# Editing a helical minibinder against Streptomyces KilB

The binder covered a helical face of the Streptomyces protein KilB, where leucine, alanine, threonine and tryptophan side chains lay among arginines and acidic residues. It was a 63-residue minibinder that laid two helices across this mixed surface.

Target sequence: MDWLAPVSAVIGGGIAVASGWTVERSRWKREDARQERDRRTALYADYLAAVLSAREQIWHASRWRELPRAERIALARNSLRDSQVYPMRDRILLVGSPRLGELSYEIVRRLTAYRDAVIEELDDSNAELHAAWDSINEARDALTVAMRTDLDSLRI

Starting binder sequence: DRLLAVLRAYEEFLRYERRLYRRLRRAVRRGDPDARRQLEHAYQQQGAFDRYFARRMREAPRE

Computed backbone of the complex, before any changes:
């Protein structure tokens, strides 16, 4: 009788511990997935805002005729750094899909091209500047779709 | 899901924006001076709409 009671307690205790651990791991996994989606959401929203802010700073440099040329050039040159796009782009490459990482790098390349065109011309009436603006917006559109696709895959 | 709804709404706005630019650029090529003025206003307004949607995206997880 005493032999059967201790053996049953050890087996029952092992099953209960394993069952409790399995339930806790499942709840922990769901909470981790939710936290990861929230973290990516914040990163993606902040990156999109940063890219658009850099584009706007470049646009303002091209339009702010009251500023001396050297100051407008500095404003445009500092746009991407001031908006913090580089560290966010690099983080998206690490955590997002390959497609999203590719688009995150591409939009920075297009921002750089727009910046350089504005510095050279400092006027937004040029057809080359309009093409550069359109190129950024095309990348923005693709990036937005890729962000939504990635976040939708993490739902639940 | 409020975040996904915000992103879908932004995508619809971006499609509208592309059609608007296409139409206005055609009119500018035809020499319509009102179209040139409208295109300049559209560039100016694009920043405001983009900032609005960026704010909505940041806020949506808390709703």

All structures and binding effects described here were computed, and none was measured. Each variant was made from, and compared with, the best design so far, called the template.

## p.Glu17Leu

The edit p.Glu17Leu, in the binder's first helix, reduced predicted binding. Glu17 had formed a salt bridge with target Arg140, whereas leucine found no lasting partner. Binder Tyr10 gained a hydrogen bond to that arginine but left target Leu48. The starting design remained the template.

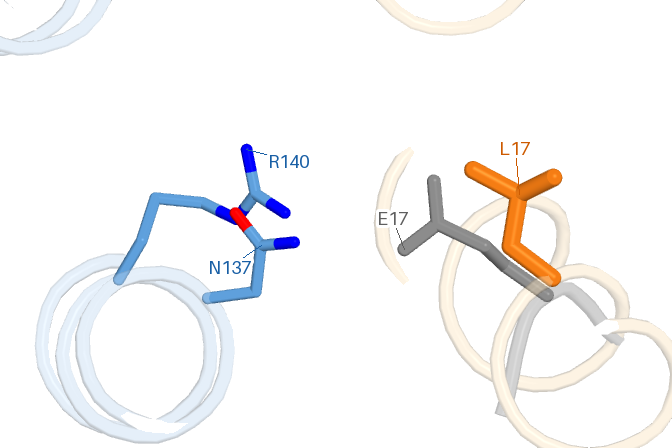
The p.Glu17Leu edit near target Asn137 and Arg140, with the old side chain gray, the new one orange and target residues blue. The close-ups each come from a single predicted structure, whose polar contacts are dashed; the text follows the consensus of the predictions, so the two can differ.

## p.Glu17Ser

With p.Glu17Ser, the variant ranked lower than the template. Serine is polar but short and uncharged, and it did not preserve the link to target Arg140. Binder Gln46 also lost its hydrogen bond to target Asn137. Polarity alone apparently could not replace the acid.

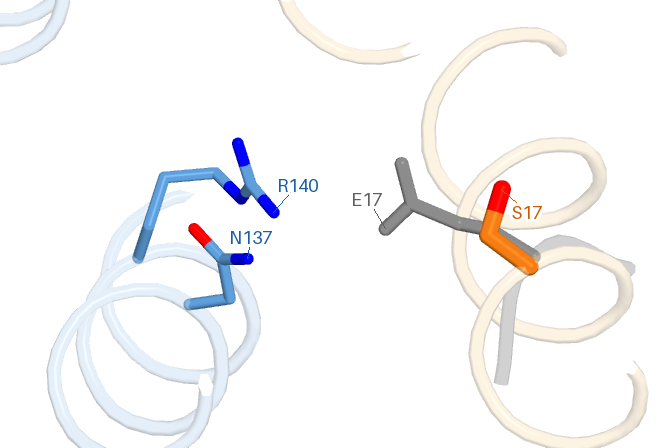
The p.Glu17Ser edit beside target Asn137 and Arg140.

## p.Leu4Trp

Predicted binding was unchanged by p.Leu4Trp, near the start of the first helix. Leucine had rested against target Asp152 and Arg155, and the larger ring additionally reached target Arg148 and Leu151. Covering more surface brought no evident benefit, and the template was kept.

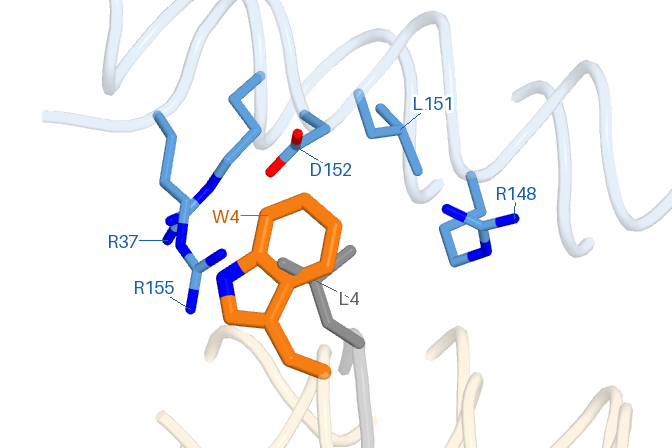
The p.Leu4Trp edit among target Arg37, Arg148, Leu151, Asp152 and Arg155.

## p.Leu14Lys

The predicted effect of p.Leu14Lys, midway along the first helix, was strongly negative. Leucine had lain against target Arg140 and Asp141. The variant could not be placed reliably on the target, so its contacts were unknown, though a long, positive side chain beside Arg140 was a plausible liability.

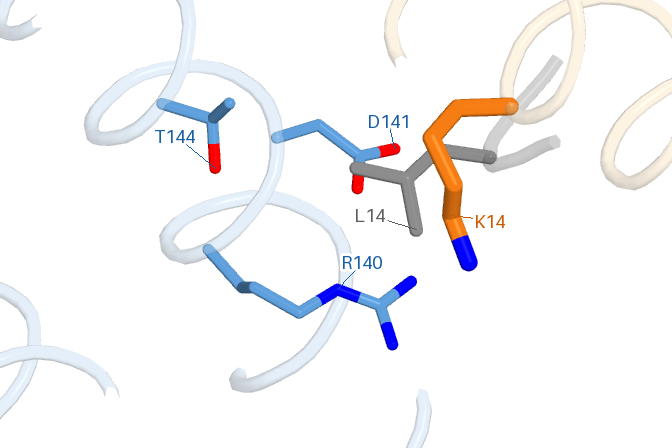
The p.Leu14Lys variant laid onto the template's pose, with target Arg140, Asp141 and Thr144.

## p.Glu11Asp and p.Glu17Asp

Together, p.Glu11Asp and p.Glu17Asp ranked worse. Both kept a negative charge in the first helix while shortening the side chain by one carbon. Glu11 had lain against target Thr144 and Val145 and formed a salt bridge with target Arg148, which Asp11 only grazed. Asp17 no longer held target Arg140. Reach probably mattered, although the cost could not be divided between the edits.

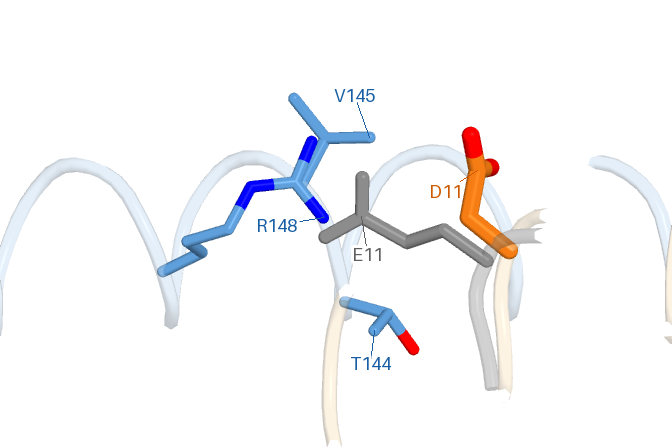
The p.Glu11Asp edit near target Thr144, Val145 and Arg148.

## p.Leu4Lys

Predicted binding fell sharply with p.Leu4Lys. Lysine gave up leucine's contacts with target Asp152 and Arg155 and made no stable replacements, while binder Glu11 lost touch with target Val145. The arginines around this site may have repelled the new charge, despite the nearby aspartate.

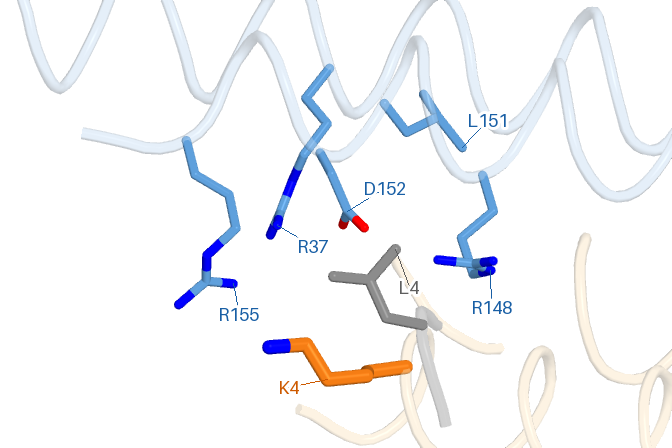
The p.Leu4Lys edit with target Arg37, Arg148, Leu151, Asp152 and Arg155.

## p.Leu4Gln

The p.Leu4Gln variant ranked level with the template and was not adopted. Glutamine kept the contact with target Asp152 and traded target Arg155 for Arg148. Since both tryptophan and glutamine were tolerated, lysine's charge seemed a likelier problem than its size or polarity.

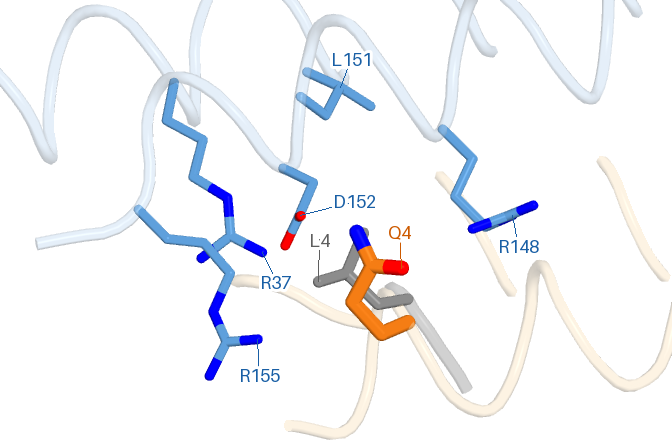
The p.Leu4Gln edit with target Arg37, Arg148, Leu151, Asp152 and Arg155.

## p.Arg25Gln and p.Gln46Asn

Combining p.Arg25Gln in the first helix with p.Gln46Asn in the second left predicted binding about the same. Position 25 exchanged a salt bridge with target Asp134 for contact with target His130. Asn46 stayed against target Trp133 but hydrogen-bonded to target Arg55 instead of Trp133 and Asn137. Binder Tyr43 gained contact with target Trp59 and a hydrogen bond to His130. Gains and losses may have balanced, and the template stood.

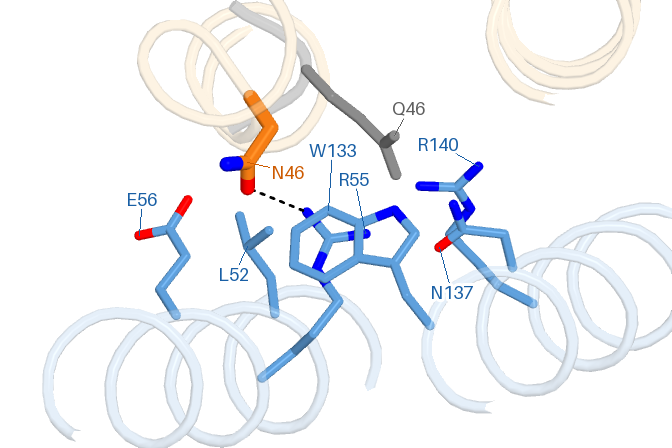
The p.Gln46Asn edit among target Leu52, Arg55, Glu56, Trp133, Asn137 and Arg140.

## p.Arg8Leu and p.Asp50Thr

The variant carrying p.Arg8Leu and p.Asp50Thr ranked far lower, and its placement on the target was uncertain. In the first helix, Arg8 had sat near the similarly charged target Arg148. In the second, Asp50 had touched target Leu52 and formed salt bridges with target Arg55 and Arg140. Removing that acid was the more obvious suspect, but neither edit was tested alone.

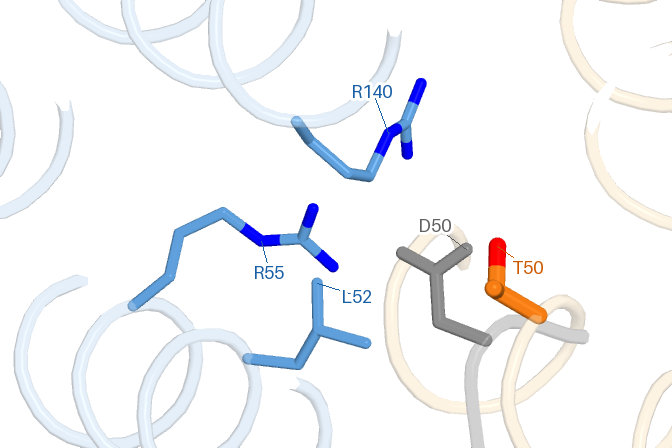
The p.Asp50Thr edit laid onto the template's pose, with target Leu52, Arg55 and Arg140.

## p.Leu3Phe and p.Met57Leu

The pair p.Leu3Phe and p.Met57Leu improved predicted binding. At the start of the first helix, Phe3 kept leucine's contacts with target Thr41 and Leu151 and extended to target Ala45. Met57, in the second helix, had rested on that alanine, whereas Leu57 only brushed it and target Leu48. Binder Leu4 moved from target Asp152 toward Arg148 and Leu151.

The two side chains may have shared this largely nonpolar patch more effectively, though neither could be credited separately. Both edits entered the template.

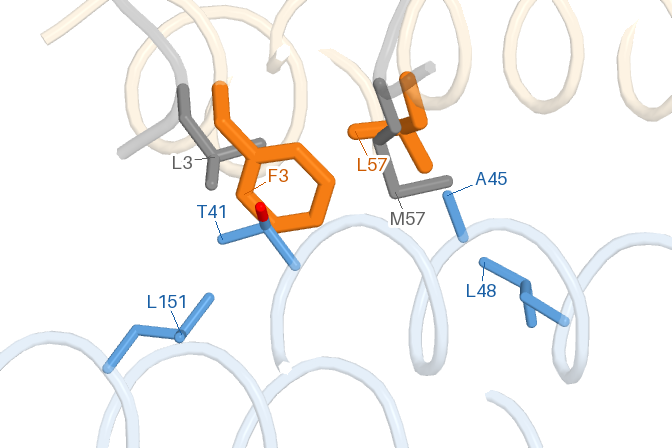
The p.Leu3Phe and p.Met57Leu edits around target Thr41, Ala45, Leu48 and Leu151.

## p.Glu11His

Against the new template, p.Glu11His had a negative predicted effect. Histidine still touched target Val145 and Arg148 and added a hydrogen bond to target Thr144, but the salt bridge with Arg148 was gone. As with the earlier pair containing Asp11, the result suggested a preference for an acid long enough to reach that arginine.

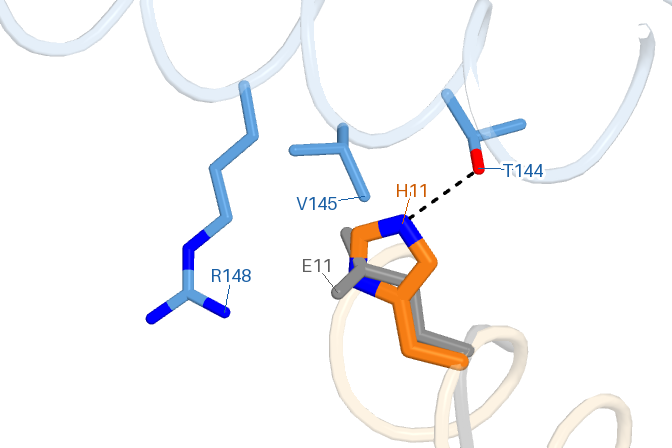
The p.Glu11His edit beside target Thr144, Val145 and Arg148.

## p.Asp1Glu and p.Arg58Glu

Predicted binding was greatly reduced when p.Asp1Glu was joined with p.Arg58Glu. In the binder's N-terminal loop, Glu1 preserved the salt bridge with target Arg37. In the second helix, Arg58 had paired with target Asp46, and Glu58 now set a negative charge beside that acid. Turning attraction into repulsion was the likely cause, although the edits were not separated.

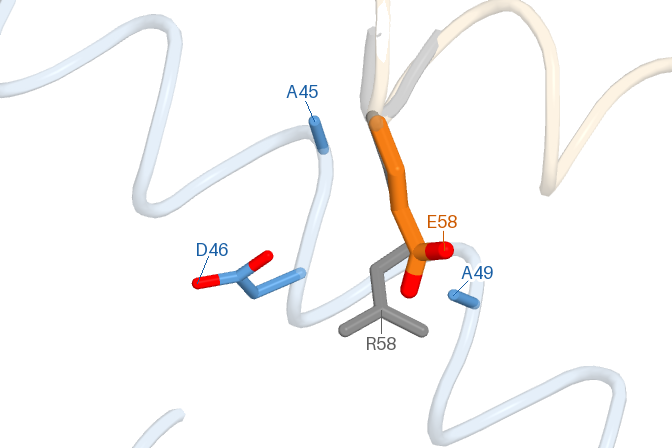
The p.Arg58Glu edit near target Ala45, Asp46 and Ala49, with the old binder laid onto the new pose.

## p.Leu7Val

The p.Leu7Val variant ranked much worse. From the first helix, leucine had reached target Thr144, Met147 and Arg148, while valine reached only Thr144. Binder Tyr10 also lost its contact with that threonine. The shorter side chain probably left the site underfilled, and valine's lower helix propensity may have added to the cost.

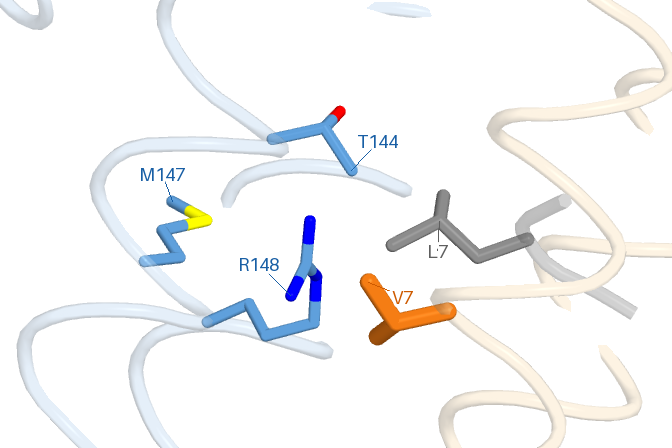
The p.Leu7Val edit against target Thr144, Met147 and Arg148.

## p.Arg25Gln

On its own, p.Arg25Gln had a neutral predicted effect. A hydrogen bond to target Asp134 replaced the salt bridge with the same residue. In keeping with the earlier paired variant, the charge at position 25 appeared dispensable. The template retained arginine.

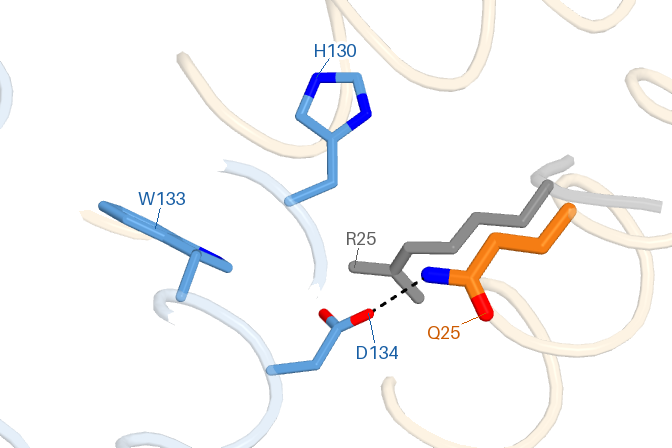
The p.Arg25Gln edit near target His130, Trp133 and Asp134.

## p.Glu17Leu

Applied to the template containing Phe3 and Leu57, p.Glu17Leu left predicted binding essentially unchanged and was not kept. As before, the salt bridge with target Arg140 disappeared and binder Tyr10 hydrogen-bonded to that arginine. The contacts did not clearly explain why the same edit had been costly in the starting design. The value of the bridge seemed to depend on the surrounding sequence.

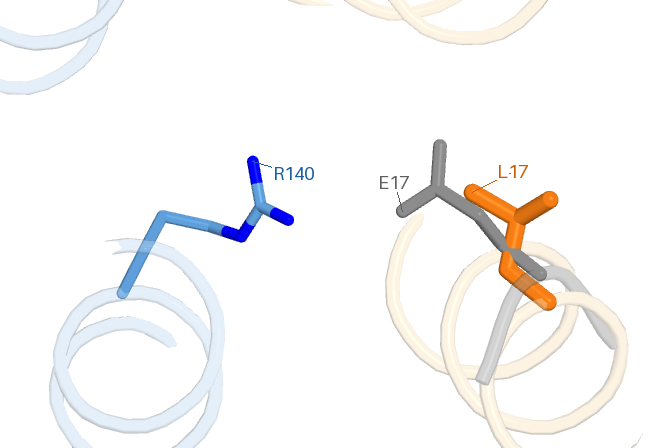
The p.Glu17Leu edit beside target Arg140.

## p.Glu17Arg

The edit p.Glu17Arg lowered the ranking steeply. In place of the salt bridge with target Arg140, the new arginine made only a glancing contact with target Glu56. The binder settled in a different position, losing contacts with target Trp133, Asn137 and Asp141. Repulsion from Arg140 could explain why reversing the charge cost more than removing it.

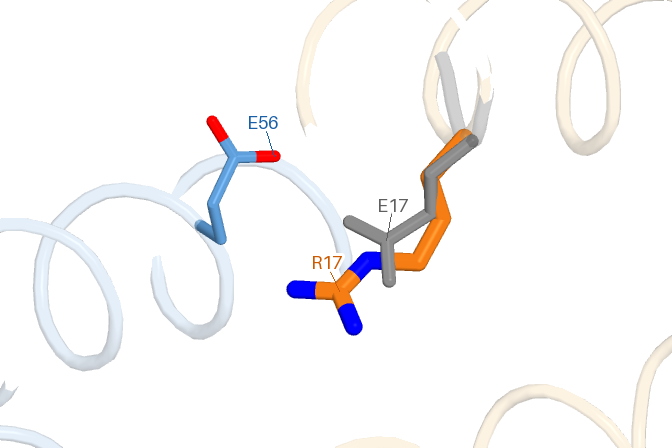
The p.Glu17Arg edit near target Glu56, with the old binder laid onto the new pose.

## p.Pro61Ala

With p.Pro61Ala, at the end of the second helix, predicted binding was improved. Both residues rested against target Thr41, so the contacts offered no explanation. Alanine has the backbone amide hydrogen that proline lacks and may have allowed a more regular final helical turn. The edit was carried forward.

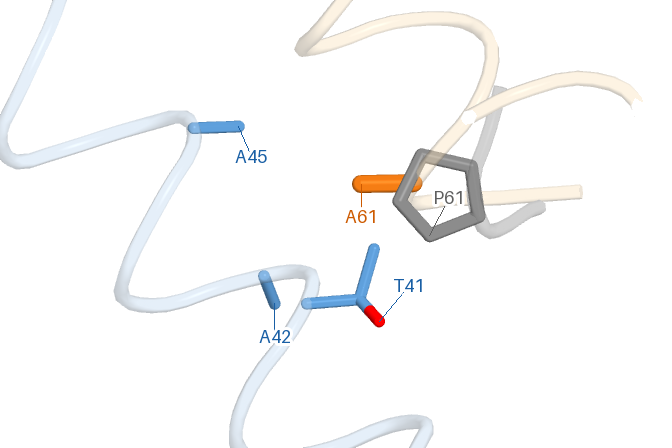
The p.Pro61Ala edit near target Thr41, Ala42 and Ala45.

## p.Leu14Ala

The p.Leu14Ala variant ranked higher than the template. Alanine scarcely reached target Arg140 and Asp141, which leucine had lain against. Binder Tyr10 gained packing and a hydrogen bond with Arg140, and binder Tyr21 hydrogen-bonded to target Trp133, although binder Leu7 lost target Met147 and Tyr10 left target Leu48.

A small residue may have given this charged region room to settle, which would also fit the poor result with lysine. Ala14 joined the template.

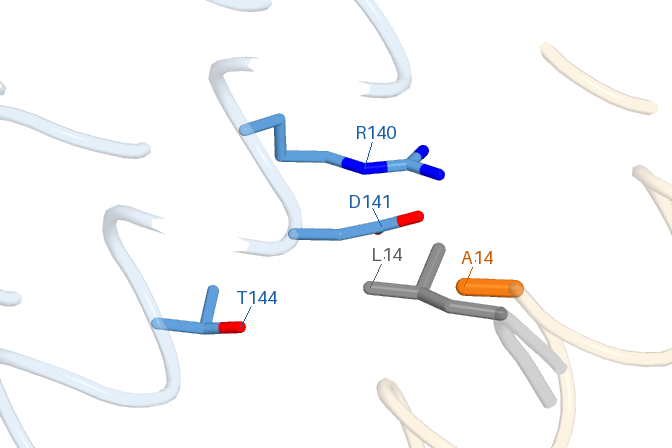
The p.Leu14Ala edit near target Arg140, Asp141 and Thr144.

## p.Gln46Asp

Predicted binding was reduced by p.Gln46Asp. The new aspartate stayed against target Trp133 and formed a salt bridge with target Arg55, but lacked glutamine's hydrogen bonds to target Trp133 and Asn137. Binder Asp50 also lost its bridge to target Arg140, and binder Tyr21 its hydrogen bond to Trp133. Because neutral asparagine had been tolerated in a paired variant, an extra acid near Asp50 may have disturbed the polar network. The template kept glutamine.

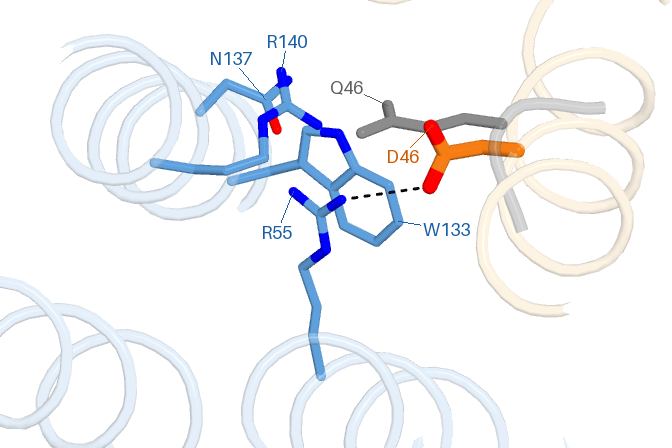
The p.Gln46Asp edit among target Arg55, Trp133, Asn137 and Arg140.

## The resulting design

The best design carried p.Leu3Phe, p.Leu14Ala, p.Met57Leu and p.Pro61Ala. It ranked far higher than the starting binder, and its interface was predicted with confidence.

Final binder sequence: DRFLAVLRAYEEFARYERRLYRRLRRAVRRGDPDARRQLEHAYQQQGAFDRYFARRLREAARE

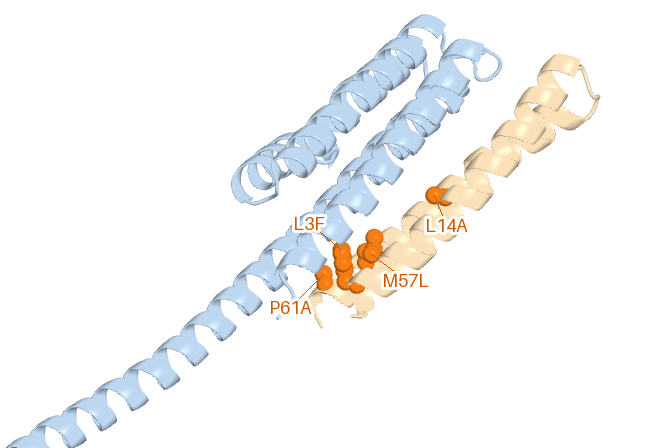
The whole final complex, with the target pale blue, the binder pale orange and the side chains that differ from the start shown as orange spheres.

## What the predictions favored on KilB

The predictions favored nonpolar packing at one end of the interface. Binder Phe3, introduced together with Leu57, covered target Thr41, Ala45 and Leu151, and position 7 did much better with leucine than with valine against target Thr144 and Arg148. Alanine was preferred to leucine at position 14 and to proline at position 61.

They also favored complementary charges with sufficient reach, notably binder Glu11 opposite target Arg148. Binder Asp50, between target Arg55 and Arg140, and binder Arg58, opposite target Asp46, looked important, though that evidence came only from paired edits. Glu17 helped in the starting design but could later give way to leucine. Near target Trp133, a neutral amide suited position 46, flanked by binder Tyr21 and Tyr43, which were never varied.

Positions 4 and 25 tolerated the neutral replacements tried. The changes to avoid, according to these predictions, were positive charges at binder positions 4, 14 and 17, all near target arginines, a shorter side chain at 7, and an acid at 46 or, probably, 58.